Interviewer: A lone phenylalanine is the only aromatic residue at this site on our target, a Rieske domain-containing protein from Thermoplasmatales.

The target reads: MTWRKILGIKALENSGNHVSINLGDGKVVFITKQNGKLYGINGICSHLKCILGNVSEDGKHVICPCHNAKFELDTGKMVEPPFIAPQTPMEKYTLETYNLREEGNFIEIEE

The starting 64-residue minibinder reads: GPGERYELWVILLKLGESKLIKTFNSFDELDDFMDDYFGRIKDDEKISRRLRELGAKFQYRRLN

A model of the two together, with the target as the first chain:
Amino acid sequence: MTWRKILGIKALENSGNHVSINLGDGKVVFITKQNGKLYGINGICSHLKCILGNVSEDGKHVICPCHNAKFELDTGKMVEPPFIAPQTPMEKYTLETYNLREEGNFIEIEE
Amino acid sequence: GPGERYELWVILLKLGESKLIKTFNSFDELDDFMDDYFGRIKDDEKISRRLRELGAKFQYRRLN
Repeated sequence: MTWRKILGIKALENSGNHVSINLGDGKVVFITKQNGKLYGINGICSHLKCILGNVSEDGKHVICPCHNAKFELDTGKMVEPPFIAPQTPMEKYTLETYNLREEGNFIEIEE
Repeated sequence: GPGERYELWVILLKLGESKLIKTFNSFDELDDFMDDYFGRIKDDEKISRRLRELGAKFQYRRLN
């Protein structure tokens, strides 16, 4: 179990609470803080690999800007399909989530 | 770790383009730059509005 610095807290706040990180191994993590909670979720939409995303008004979902697929930040589950109908059941589109913590002035990801 | 380099990119979804903003030789340099860079964007309404109109998303990449 290893924690790695990935983003300054100030940088996240100044970005408007959404930045994505390419971890160098091909994984992209979308990071947001909503209602006092940190979320890290696969930053590549499972539908057609667009860069995620826009956070919903309720602060609980991320929306793909390309085709509006909607995912729960907590679980990665798709809750609204893209407007181009997928040919695969929605549960197969679930996005990986990541554990994050604040440590000093930084956000760290558990690897 | 030692030897890591970083790239900061903006992805302009409306244009289908990605642009390299800057490269860095350490995470600390990247972090200091992002703090200042995003702060300047936040404080400049004309730039902020233009980036929103272009569908801008920011991403950094670690290079090994």

Designer: All the structures and outcomes here come from computation, not from experiment.

Interviewer: In the binder's third strand, Arg61 rests against target Asn22. Would p.Arg61Asn bind less well than the start?

Designer: No, it is predicted to bind far better, and becomes the baseline. Asn61 still touches Asn22, while first-helix contacts rearrange. A short, neutral amide may suit this polar neighbour, though the contacts hardly explain so large a gain.

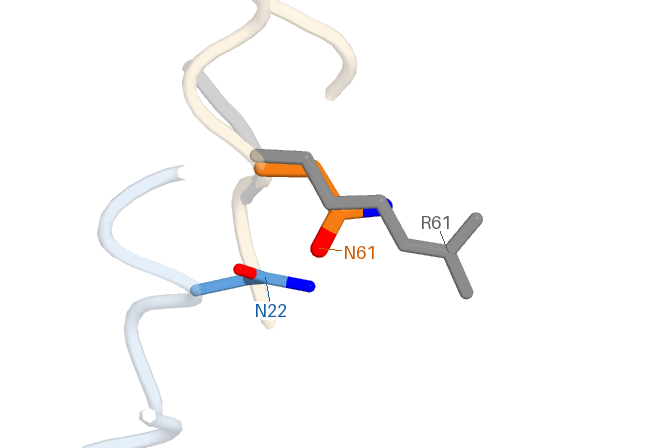
The p.Arg61Asn substitution, with the old side chain gray, the new one orange and target Asn22 blue. The close-ups each come from a single predicted structure, whose polar contacts are dashed; the discussion ignores those that don't recur across predictions.

Interviewer: Arg49, in the binder's second helix, has no lasting contact with the target. Is binding lower or higher after p.Arg49Lys?

Designer: Neither; predicted binding is essentially the same, so the baseline stays. Lysine makes no lasting contact either and keeps the charge, which probably explains the tie.

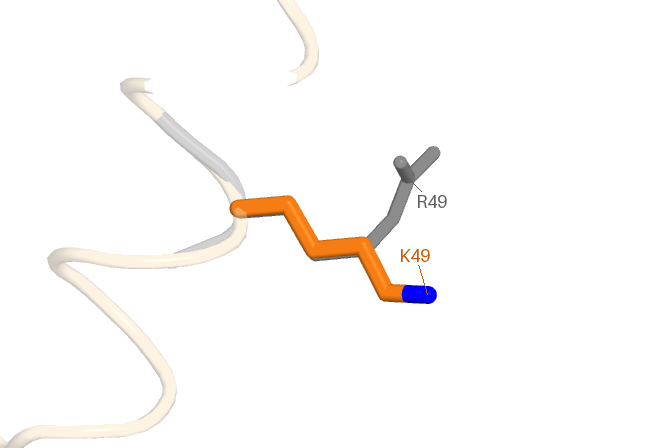
The p.Arg49Lys substitution, with no target residue near enough to draw.

Interviewer: Met34, in the binder's first helix, lies against target Leu7. True or false: p.Met34Val would outperform the baseline.

Designer: False, it is predicted to underperform by far. Valine meets target Lys10 instead, the binder shifts, and links to target Arg4 and Ile51 disappear. A short, branched residue probably lacks methionine's flexible reach.

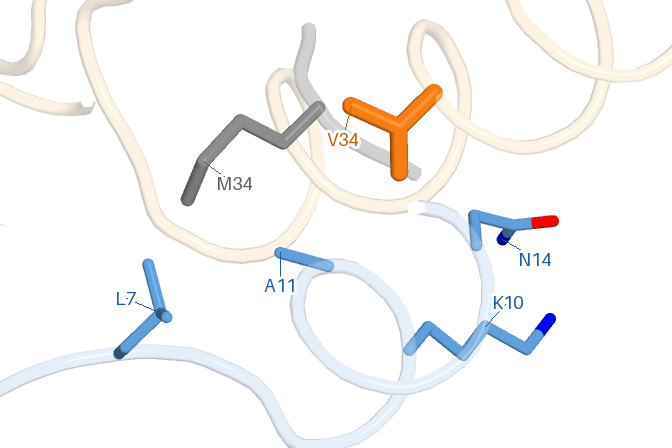
The p.Met34Val substitution among target Leu7, Lys10, Ala11 and Asn14.

Interviewer: On that helix, Phe38 covers target Ala11, Asn14 and Ser15. Would p.Phe38Trp bind less well than the baseline?

Designer: Yes, far less well in the prediction. Of those three, tryptophan keeps only Asn14, and distant bonds to target Arg4 vanish. The larger ring may not seat against the target's helix.

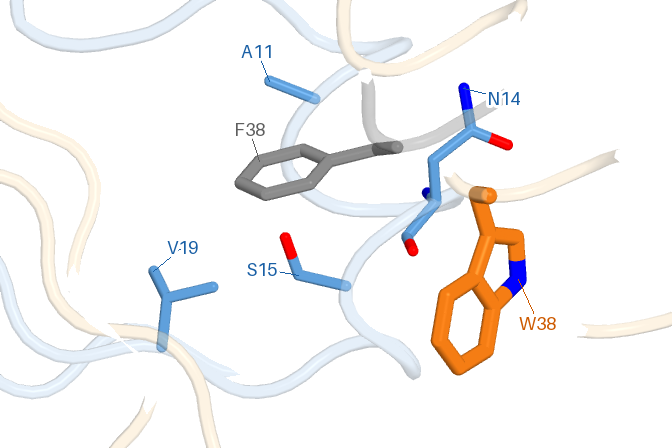
The p.Phe38Trp substitution near target Ala11, Asn14 and Ser15.

Interviewer: Leu13, in a binder loop, touches target Pro65. Is binding lower or higher after p.Leu13Ile?

Designer: Essentially the same, as modelled, so leucine stays. Isoleucine only grazes Pro65, suggesting that this contact contributes little.

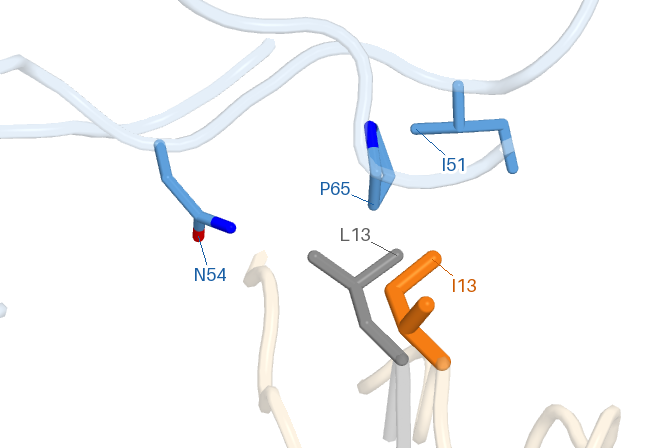
The p.Leu13Ile substitution near target Ile51, Asn54 and Pro65.

Interviewer: The binder's third-strand Arg62 lies against target Arg4, despite their like charges. It also pairs backbones with target Asn22 and touches target Leu23, hydrogen-bonding to its backbone. True or false: p.Arg62Gly would outperform the baseline.

Designer: False, predicted binding is far worse. No reliable bound arrangement emerges. Glycine removes the side chain and probably loosens the strand, outweighing any relief from repulsion.

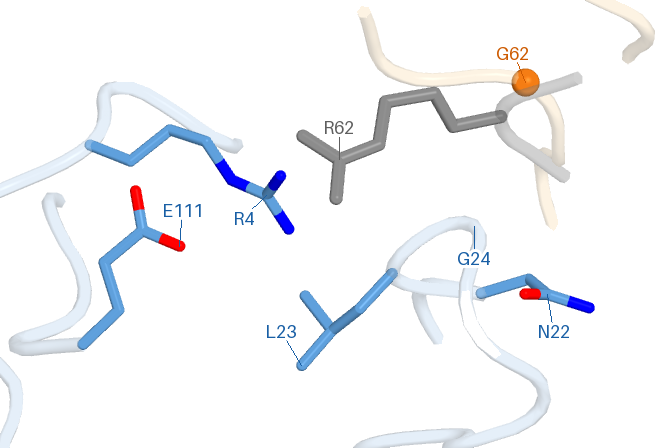
The p.Arg62Gly substitution near target Arg4, Asn22 and Leu23.

Interviewer: Lys42, in the binder's first helix, leans on target Asn14. Would p.Lys42Phe bind less well?

Designer: Yes, it is expected to bind much less well. The ring touches target Asn14 and Ser15 but cannot hydrogen-bond as lysine can, so it may cover polar groups without satisfying them.

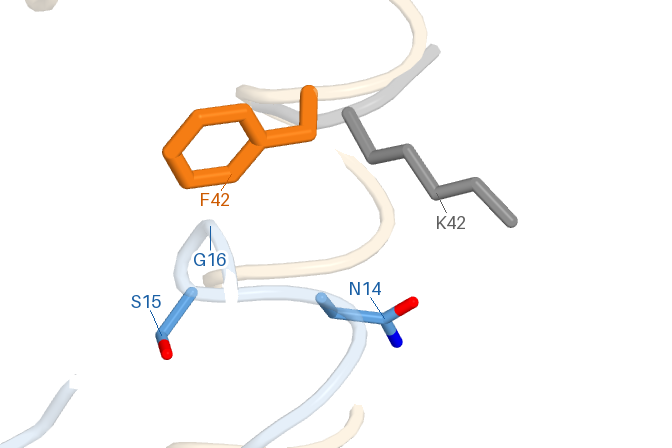
The p.Lys42Phe substitution beside target Asn14, Ser15 and Gly16.

Interviewer: In the same helix, Phe27 nestles against target Lys5, Ile6 and Phe106. Is binding lower or higher after p.Phe27Met?

Designer: Much lower, by prediction. This mutant cannot be placed with confidence. The patch probably needs a broad, rigid ring, and hydrophobicity alone seems insufficient.

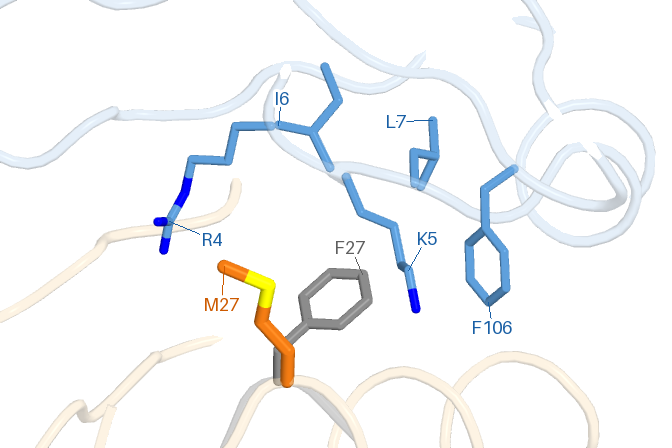
The p.Phe27Met mutant laid onto the earlier pose, near target Lys5, Ile6 and Phe106.

Interviewer: Tyr6, in the binder's first strand, hydrogen-bonds to target Arg4. True or false: p.Tyr6Gln would beat the baseline.

Designer: False, its computed binding falls far short. Its placement is uncertain. Glutamine can hydrogen-bond too, so tyrosine's reach, or its ring's support of the fold, may be what matters.

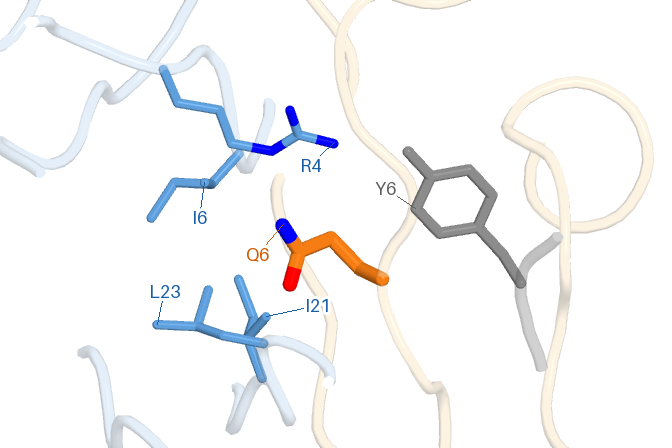
The p.Tyr6Gln mutant laid onto the earlier pose, near target Arg4, Ile6, Ile21 and Leu23.

Interviewer: Gly55, in a binder loop, has no consistent target partner. Would p.Gly55Asn bind less well?

Designer: No, it is predicted to bind better, and joins p.Arg61Asn in the baseline. Asn55 hydrogen-bonds to target Asn54, probably supplying the gain, although binder Tyr6 loses its bond to target Arg4.

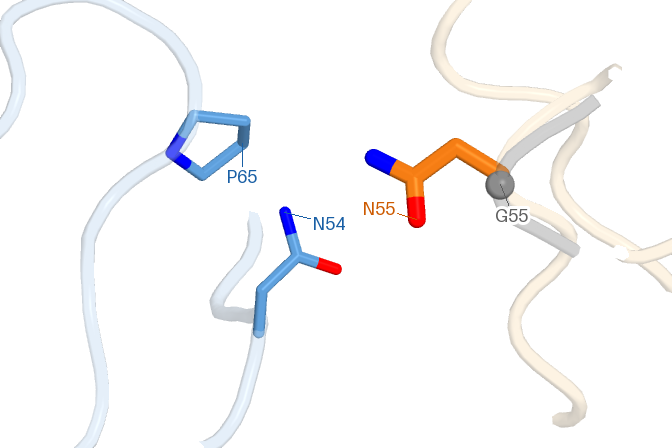
The p.Gly55Asn substitution beside target Asn54 and Pro65.

Interviewer: Binder Met34 still rests on target Leu7. Is binding lower or higher after p.Met34Phe?

Designer: Far lower, as modelled, with no dependable docking. Since valine also fares poorly, this helix position seems to want a slender, adaptable side chain.

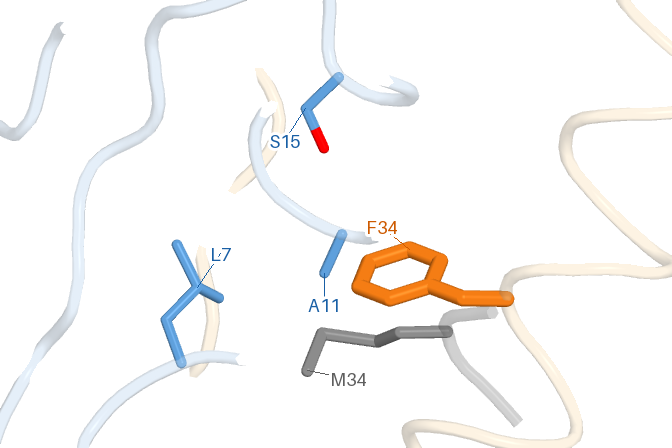
The p.Met34Phe substitution among target Leu7, Ala11 and Ser15.

Interviewer: Gln59, in the binder's third strand, contacts target Ser20. True or false: p.Gln59Ser would outperform the baseline.

Designer: False, it is expected to underperform greatly. Serine keeps that contact and even adds a hydrogen bond to Ser20's backbone, so the contacts leave the loss unexplained.

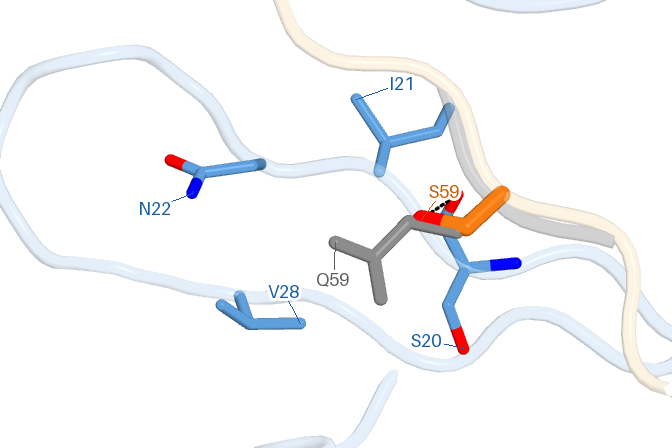
The p.Gln59Ser substitution near target Ser20, Ile21 and Asn22.

Interviewer: Next along, binder Tyr60 pairs backbones with target Ser20 and Asn22, touches target Ile21 and hydrogen-bonds to target Ile6's backbone. Would p.Tyr60Trp bind less well?

Designer: Yes, far less well in the prediction, with no trustworthy bound position. Tryptophan lacks the hydroxyl, and its bulk may disturb the strand pairing.

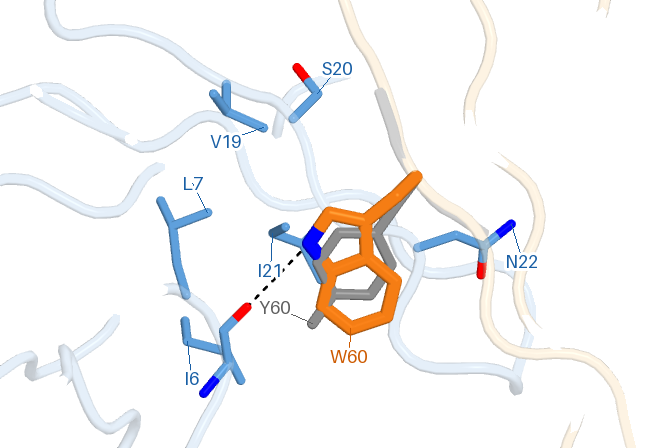
The p.Tyr60Trp substitution among target Ile6, Ser20, Ile21 and Asn22.

Interviewer: Is binding lower or higher when that same tyrosine shrinks, with p.Tyr60Ala?

Designer: Predicted binding is much lower, and the placement is again doubtful. With both larger and smaller replacements losing, tyrosine's particular combination of ring and hydroxyl probably matters.

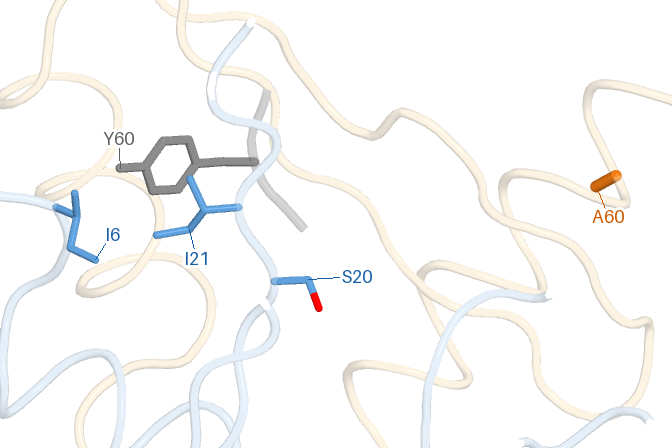
The p.Tyr60Ala mutant laid onto the earlier pose, near target Ile6, Ser20 and Ile21.

Interviewer: Asp31, in the binder's first helix, touches target Phe106. True or false: p.Asp31Asn would outperform the baseline.

Designer: False, the two are predicted to tie, so aspartate stays. Asparagine hydrogen-bonds to target Gly8's backbone, and its neighbours gain contacts, without net benefit. The charge appears dispensable.

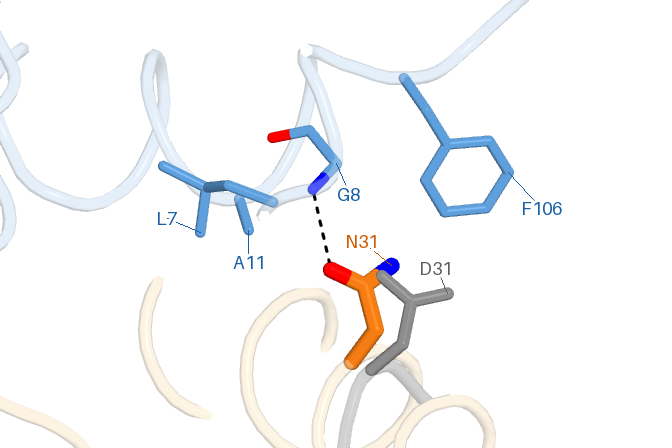
The p.Asp31Asn substitution near target Gly8 and Phe106.

Interviewer: Binder Arg62 still engages target Arg4, Asn22 and Leu23. Would p.Arg62Gln bind less well?

Designer: Yes, computed binding is far weaker. Glutamine keeps the Asn22 pairing and hydrogen-bonds to Arg4, but loses Leu23, while binder Glu4 loses its salt bridge to Arg4. As with glycine, arginine's length is probably missed.

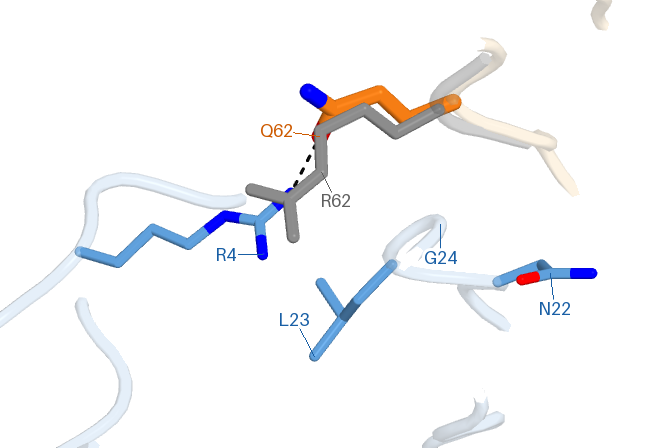
The p.Arg62Gln substitution beside target Arg4, Asn22 and Leu23.

Interviewer: Asp35, in the binder's first helix, only brushes target Lys10, Ala11 and Asn14. Is binding lower or higher after p.Asp35Val?

Designer: Higher, by prediction, and the substitution is kept. Valine settles against Lys10 and Ala11 while its backbone hydrogen-bonds to Asn14. Its nonpolar side chain likely suits alanine's methyl group and lysine's hydrocarbon stem.

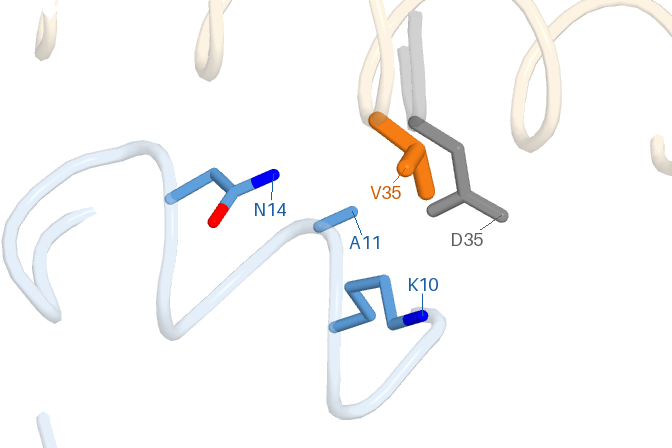
The p.Asp35Val substitution against target Lys10, Ala11 and Asn14.

Interviewer: Which mutant ranks highest overall?

Designer: It is p.Arg61Asn + p.Gly55Asn + p.Asp35Val, predicted to bind far better than the start, with a confidently modelled interface.

Its sequence is: GPGERYELWVILLKLGESKLIKTFNSFDELDDFMVDYFGRIKDDEKISRRLRELNAKFQYNRLN

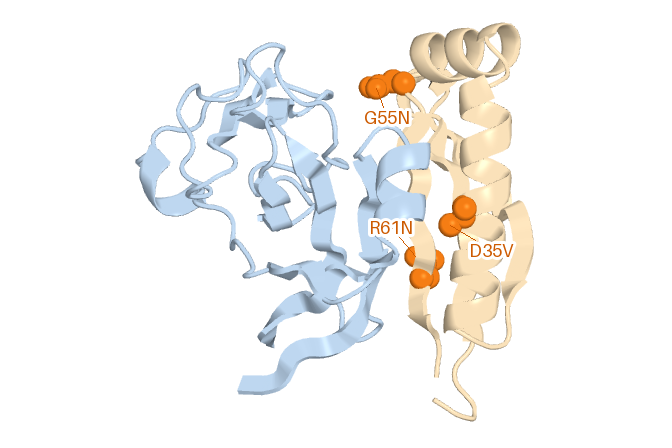
The whole final complex, target pale blue and binder pale orange, with side chains that differ from the start as orange spheres.

Interviewer: So what does this target want from a binder?

Designer: The predictions favor a binder strand paired with target Ser20 and Asn22. It carries glutamine at 59, tyrosine's ring and hydroxyl at 60, a short amide at 61, and a long arginine at 62 reaching target Leu23. In the preceding loop, Asn55 offers target Asn54 a hydrogen bond, and the binder's first strand does better keeping Tyr6.

Along the binder's first helix, they favor phenylalanine at 27 and 38, flexible methionine at 34, small nonpolar valine at 35, and polar lysine at 42 beside target Asn14. Conservative changes at binder positions 13, 31 and 49 make little predicted difference.

They argue against bulkier rings at 34, 38 and 60, a greasy ring at 42, losing the rings at 6 and 27, and shortening 34, 59, 60 or 62, even when that adds a hydrogen bond or removes an apparent charge clash.